Designing a nanobody against a Dorylaimia PDZ domain protein

The starting design is a nanobody (VHH) modelled against a PDZ domain-containing protein from Dorylaimia. Its CDR1 and CDR2 loops rest on a target helix, while CDR3 reaches between that helix and a neighbouring strand. All structures and binding outcomes here are computed, not measured. Residues are numbered sequentially along each chain, without an antibody numbering scheme.

Target: MSTTETVTVRMSRSDPSTIWGFRLHGGKEFSTPLVISKVTERSLSERAGLKEGDQVVSISGRSAASMFHKEAQEAIFACGDNVELVVQRY

Starting design: QVQLVESGGGLVQAGGSLRLSCAASGRTSDIVLVGWFRQAPGKEREFVAVVAVLFGNTDYAHSVKGRFTISRDNAKNTVYLQMNSLKPEDTAVYYCAVRDVGSDLGGFAYWGQGTQVTVSS

Predicted starting complex, target first:
Amino acid sequence: MSTTETVTVRMSRSDPSTIWGFRLHGGKEFSTPLVISKVTERSLSERAGLKEGDQVVSISGRSAASMFHKEAQEAIFACGDNVELVVQRY
Amino acid sequence: QVQLVESGGGLVQAGGSLRLSCAASGRTSDIVLVGWFRQAPGKEREFVAVVAVLFGNTDYAHSVKGRFTISRDNAKNTVYLQMNSLKPEDTAVYYCAVRDVGSDLGGFAYWGQGTQVTVSS
């Protein structure tokens, strides 16, 4: 039996040059889900509870299910200094 | 794997204008964001402006809003910073920077050598 958990991760920064501290992998053009591939130690993302392997479900209310990789990155940019990710965690 | 060359810096009197250019080469298809940063002597590097490649969204530091405009020429892989109503406080080395698909979100992986902007009163 596999279990999944839906996690809402909220992060804020004060400056656009501050890294969030995660990397993305996948997207529609690769026929794979958008997944958090790295979380940087001591980053805003780690402190907010984001984990490697998390599958991105939405970006600040926008469904990520059929996003291209660059589309997902620009969607996160469009959030500005306050980002909400909803992820599925296995 | 992205190379960036800034140009257009120089000496200008307060109230004047300059247009900076950032030409990108190499793996330009992987570029997600192009930004401008600046560093005055003895200060930390600070954000100035950024443009997203795919959807064209922009953002600006509060200190430059309404005076500076970032724009992009897709055909030439070149980003511009039009700087109007320049003040002595804008004096700095201006750097172009790029986030590509392999970068940490919020970060910039590739940086140019910088171009000096000096605003005299």

The binder's L33, V50, A52, N57 and D59 gather around F77 on the target's helix, and the backbone of binder residues 53 to 55 hydrogen-bonds to the target's E74. In CDR3, D104 forms a salt bridge with the target's R23, and L105 makes backbone hydrogen bonds with the target's W20 and F22. Each mutant edits the current lead, the best binder so far, and is compared with it.

1. Is predicted binding better after A52R/L54V/D59Q? No, it is worse, and the mutant has no reliable placement. In the lead, A52 and D59 touch the target's F77, and L54 lies along its K70, E71 and E74. Arginine may be too large for the alanine's space, but the three edits cannot be separated.

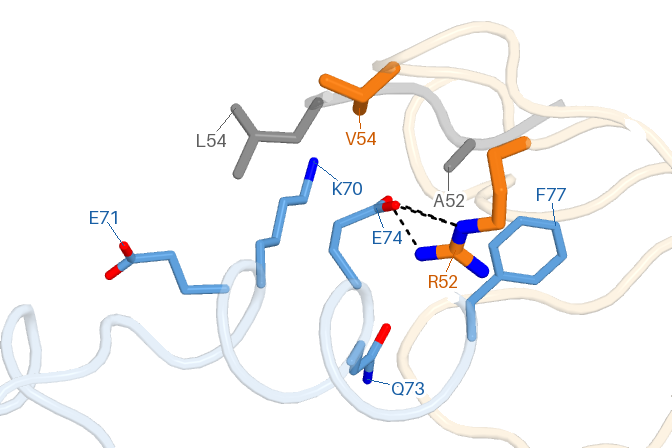
A52R/L54V near the target's K70, E71, E74 and F77, with old side chains gray, new ones orange and target residues blue. Dashes in these pictures mark polar contacts in a single prediction; some don't hold up in repeat predictions, and the text doesn't count them.

2. Does S103G/D104E/G107K make the binder less effective in the model? No, more effective, and this mutant becomes the current lead. E104 gives up the salt bridge to the target's R23 but keeps a hydrogen bond to its T40. Both E104 and K107 rest against the target's I19, and the binder's G102 gains a backbone hydrogen bond to R23. Longer side chains may cover I19 better, though no edit earns individual credit.

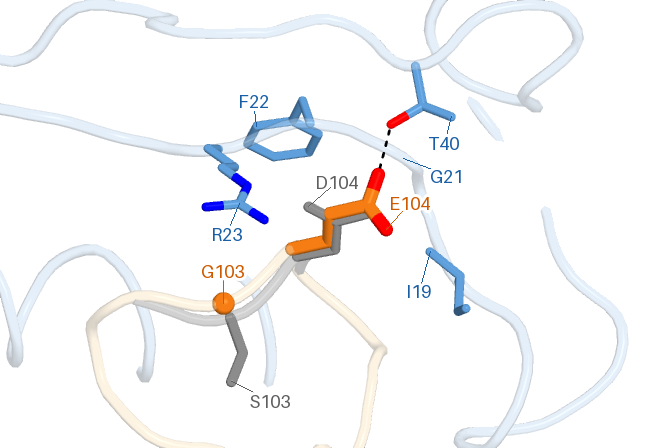
D104E/S103G beside the target's I19, F22, R23 and T40.

3. What is the verdict on F55K? Neutral: predicted binding is about unchanged, and the lead stays. Lysine loses the ring's contact with the target's E71 and E74 and approaches its similarly charged R62, yet the backbone hydrogen bond to E74 survives. The backbone may matter more than the side chain at this CDR2 position.

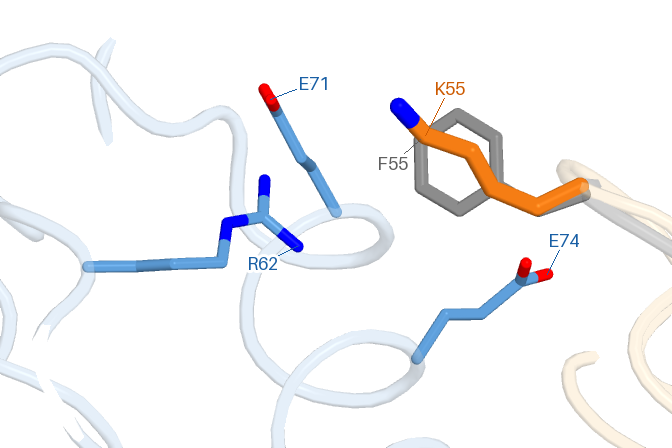
F55K with the target's R62, E71 and E74.

4. Should V53S/L54N/F55K be considered a downgrade? Yes, it is a predicted downgrade. S53 hydrogen-bonds to the target's K70, replacing the valine's backbone bond to E74, while N54 loses contact with the target's E71. In CDR3, L105 loses its packing against the target's W20. Since F55K alone is neutral, the other two edits probably contribute to the decline.

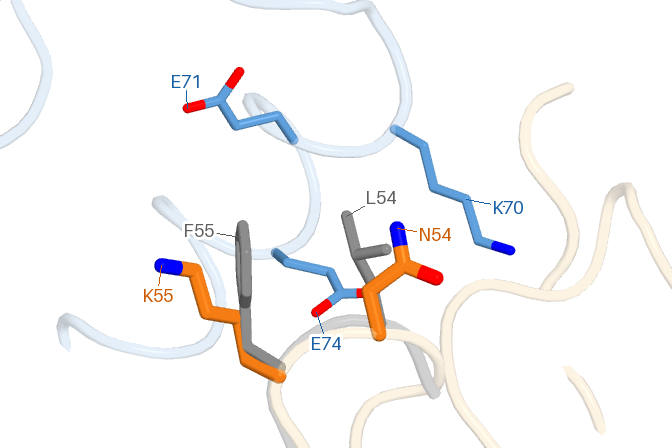
L54N/F55K near the target's K70, E71 and E74.

5. Is it true that L33A/V101I/G106N binds about as well as the lead? False; it is predicted to bind far worse, with no dependable pose. In the lead, L33 meets the target's F77, V101 its H69 and K70, and G106 skims its loop from P16 to W20. Lost hydrophobic contact or crowding of that loop could be responsible.

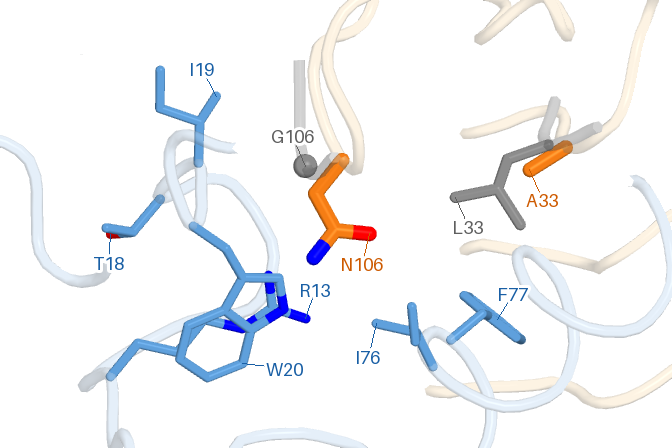
G106N/L33A with the target's T18, I19, W20 and F77.

6. Does predicted binding improve after F108Y? No, it gets worse. F108 in CDR3 only grazes the target's P16, and tyrosine makes no lasting contact. The binder's V101 gains a backbone bond to the target's H69, but G102 loses its bond to R23 and E104 leaves I19. The added hydroxyl may shift CDR3 indirectly.

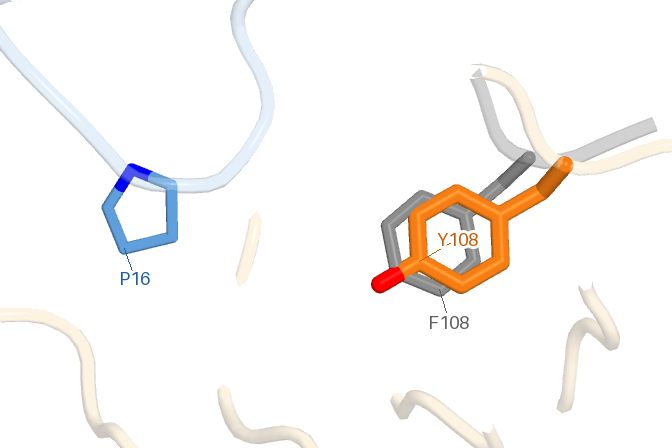
F108Y near the target's P16.

7. Does F55L/G103S/L105P make the modelled binder less effective? Yes, far less, and its placement becomes uncertain. The lead's L105 nestles among the target's W20, F22, Q73 and I76. Proline lacks both leucine's reach and a backbone NH for pairing with the strand, making it the likeliest cause, although the other edits may contribute.

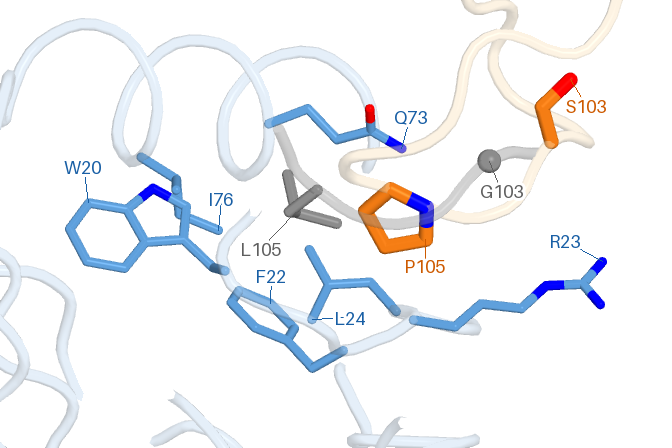
L105P/G103S beside the target's W20, F22, R23 and I76.

8. How does L54N fare alone? Unfavourably, with weaker predicted binding. Asparagine adds a hydrogen bond to the target's E74 but gives up leucine's contact with E71. The binder's V53 and I31 also lose backbone bonds to the target's E74 and K70, respectively. In this setting, the new bond apparently fails to repay those losses.

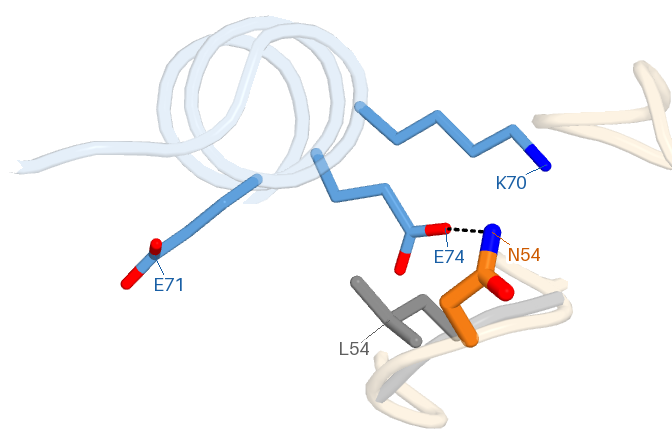
L54N with the target's K70, E71 and E74.

9. Is L54N/F55Y/L105T a step down from the current lead? Yes, a large predicted step down, leaving no trustworthy pose. The edits touch both the CDR2 stretch on the target's E74 and the leucine beside its W20 and F22. L54N alone is less damaging, which points to F55Y, L105T or the combination.

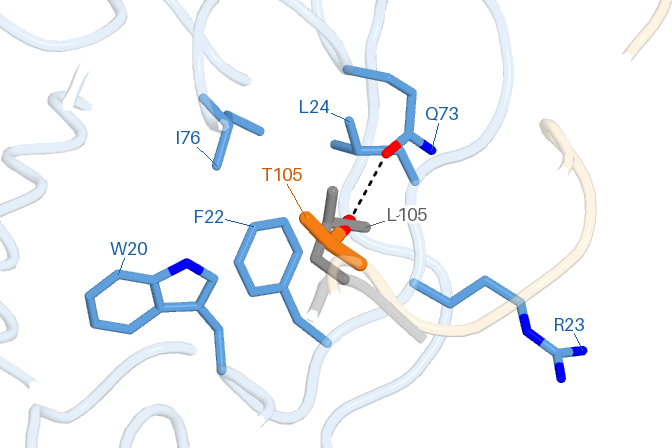
L105T near the target's W20, F22, Q73 and I76.

10. True or false: does V101A/L105K/G106R roughly match the lead? False; predicted binding is far worse, and the model cannot settle on a placement. Alanine shortens the side chain that meets the target's H69 and K70. The other edits bring positive charges to the mostly hydrophobic site around its W20 and F22, near R23, where they probably fit poorly.

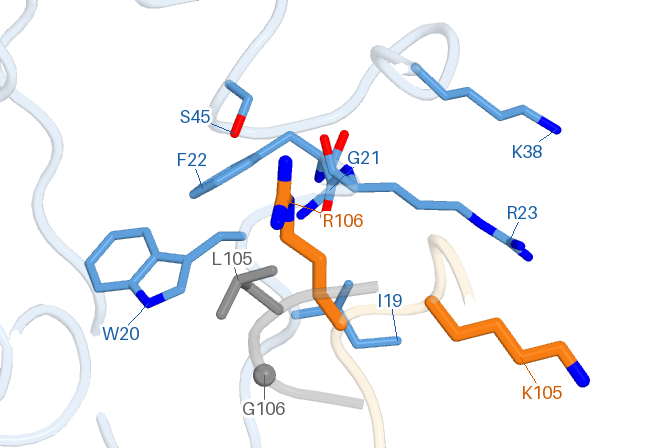
L105K/G106R laid onto the earlier design's pose, with the target's W20, F22, R23 and K38.

11. Is binding expected to be better after L105T alone? No, it is far worse, again without a reliable pose. Threonine can still offer backbone hydrogen bonds, but it is shorter, polar and branched close to the backbone. This isolated edit suggests that leucine's fit against the target's W20, F22 and I76 is central, and it could by itself explain mutant 9.

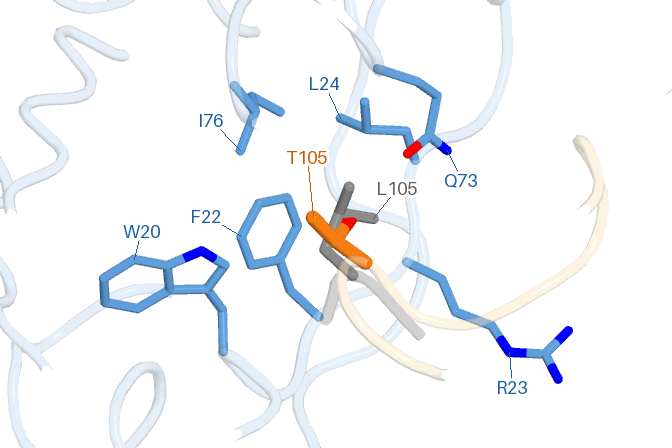
L105T beside the target's F22, L24 and I76.

12. Does V32W reduce the binder's predicted effectiveness? Yes, greatly, and no convincing complex emerges. V32 in CDR1 sits against Q73 on the target's helix. Tryptophan is probably too bulky for that space.

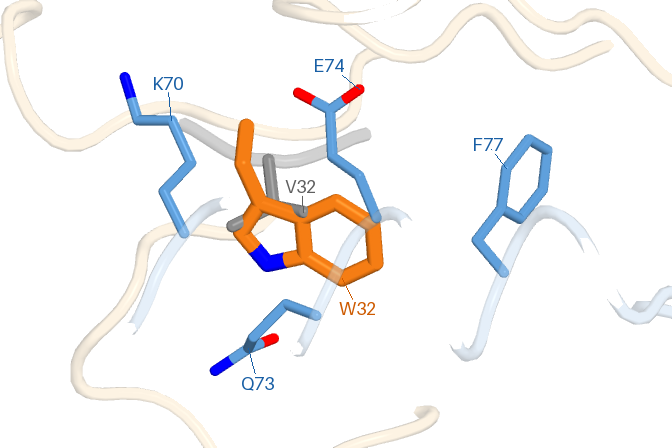
V32W near the target's K70, Q73, E74 and F77.

13. What is the verdict on G56W? Unfavourable, with weaker binding predicted. Glycine and tryptophan alike only brush the target's E74, so the contacts do not explain the result. The CDR2 turn may depend on glycine's flexibility.

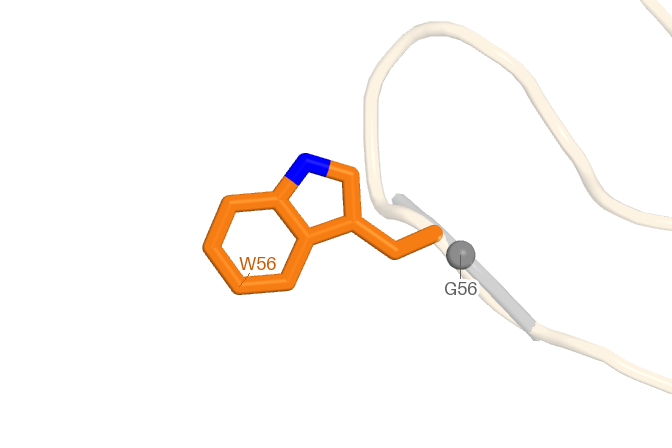
G56W, with no target residue close enough to be drawn.

14. Does A52E count as a downgrade? Yes, a large one in the model, with no secure placement. A52 lies against the target's E74 and F77, where glutamate would add bulk and a like charge beside E74. The oppositely charged arginine also appears in a worse mutant, the first, so size may matter as well as charge.

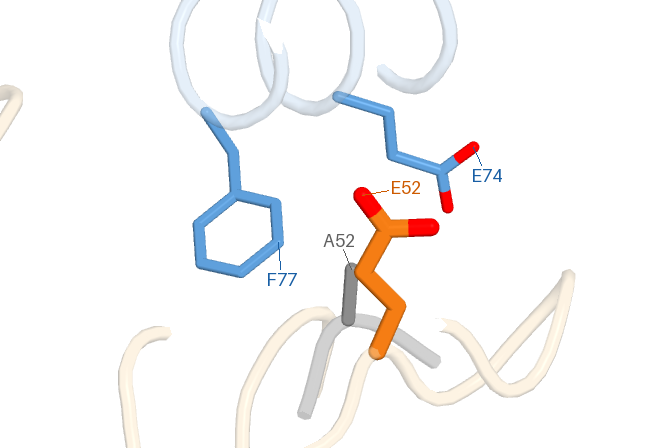
A52E with the target's E74 and F77.

15. Is it true that V53S/L54N/R99Q and the lead bind about equally? False; the mutant is predicted to bind far better and becomes the current lead. S53 loses the backbone bond to the target's E74, N54 keeps its own, and Q99 drops arginine's hydrogen bond to the target's Q73. The binder's L105 now also reaches the target's L24, perhaps sitting deeper. The same CDR2 pair does worse in mutant 4, so R99Q may be important, but it is never tested alone.

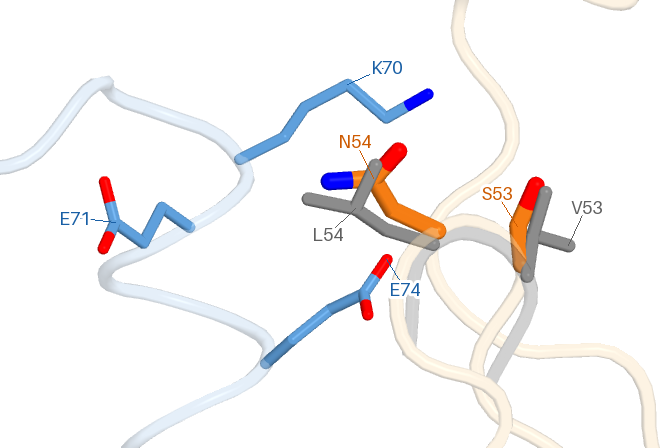
L54N/V53S near the target's K70, E71 and E74.

16. Is predicted binding better after V50I? Better, yes, and the edit is kept. Isoleucine in CDR2 holds the contact with the target's F77 and extends to its P16, which the binder's D59 stops touching. Q99 also gains a hydrogen bond to the target's Q73. The extra carbon plausibly fills a hydrophobic gap between the target's helix and loop.

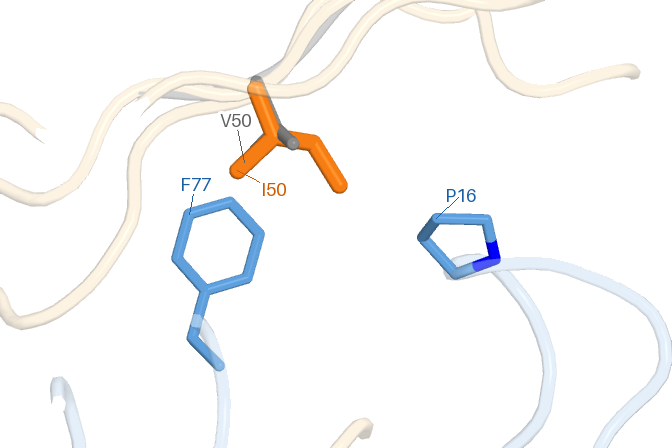
V50I with the target's P16 and F77.

The best design overall is mutant 16, carrying V50I/V53S/L54N/R99Q/S103G/D104E/G107K. It is predicted to bind far better than the starting design, with a confidently modelled interface.

Final design: QVQLVESGGGLVQAGGSLRLSCAASGRTSDIVLVGWFRQAPGKEREFVAIVASNFGNTDYAHSVKGRFTISRDNAKNTVYLQMNSLKPEDTAVYYCAVQDVGGELGKFAYWGQGTQVTVSS

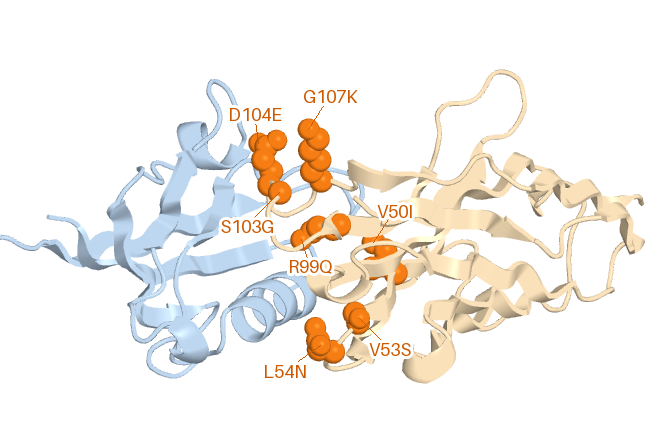
The whole final complex, with the target pale blue, the binder pale orange and side chains that differ from the start as orange spheres.

For this target, the predictions favour leucine at binder position 105, bonded through its backbone to the target's W20 and F22, with its side chain reaching L24 and I76. Around the target's F77 they favour close hydrophobic contact from L33, I50 and a small A52. CDR2 backbone bonds hold the target's E74, with phenylalanine or lysine tolerated at binder position 55, while the binder's V32 and V101 lie along the helix. The binder's E104/K107 with G103, and S53/N54 with Q99, are supported only as groups.

The predictions argue against threonine at binder position 105, and probably proline or lysine there too. They also disfavour tryptophan at 32 or 56, glutamate at 52, tyrosine at 108, and L54N on its own.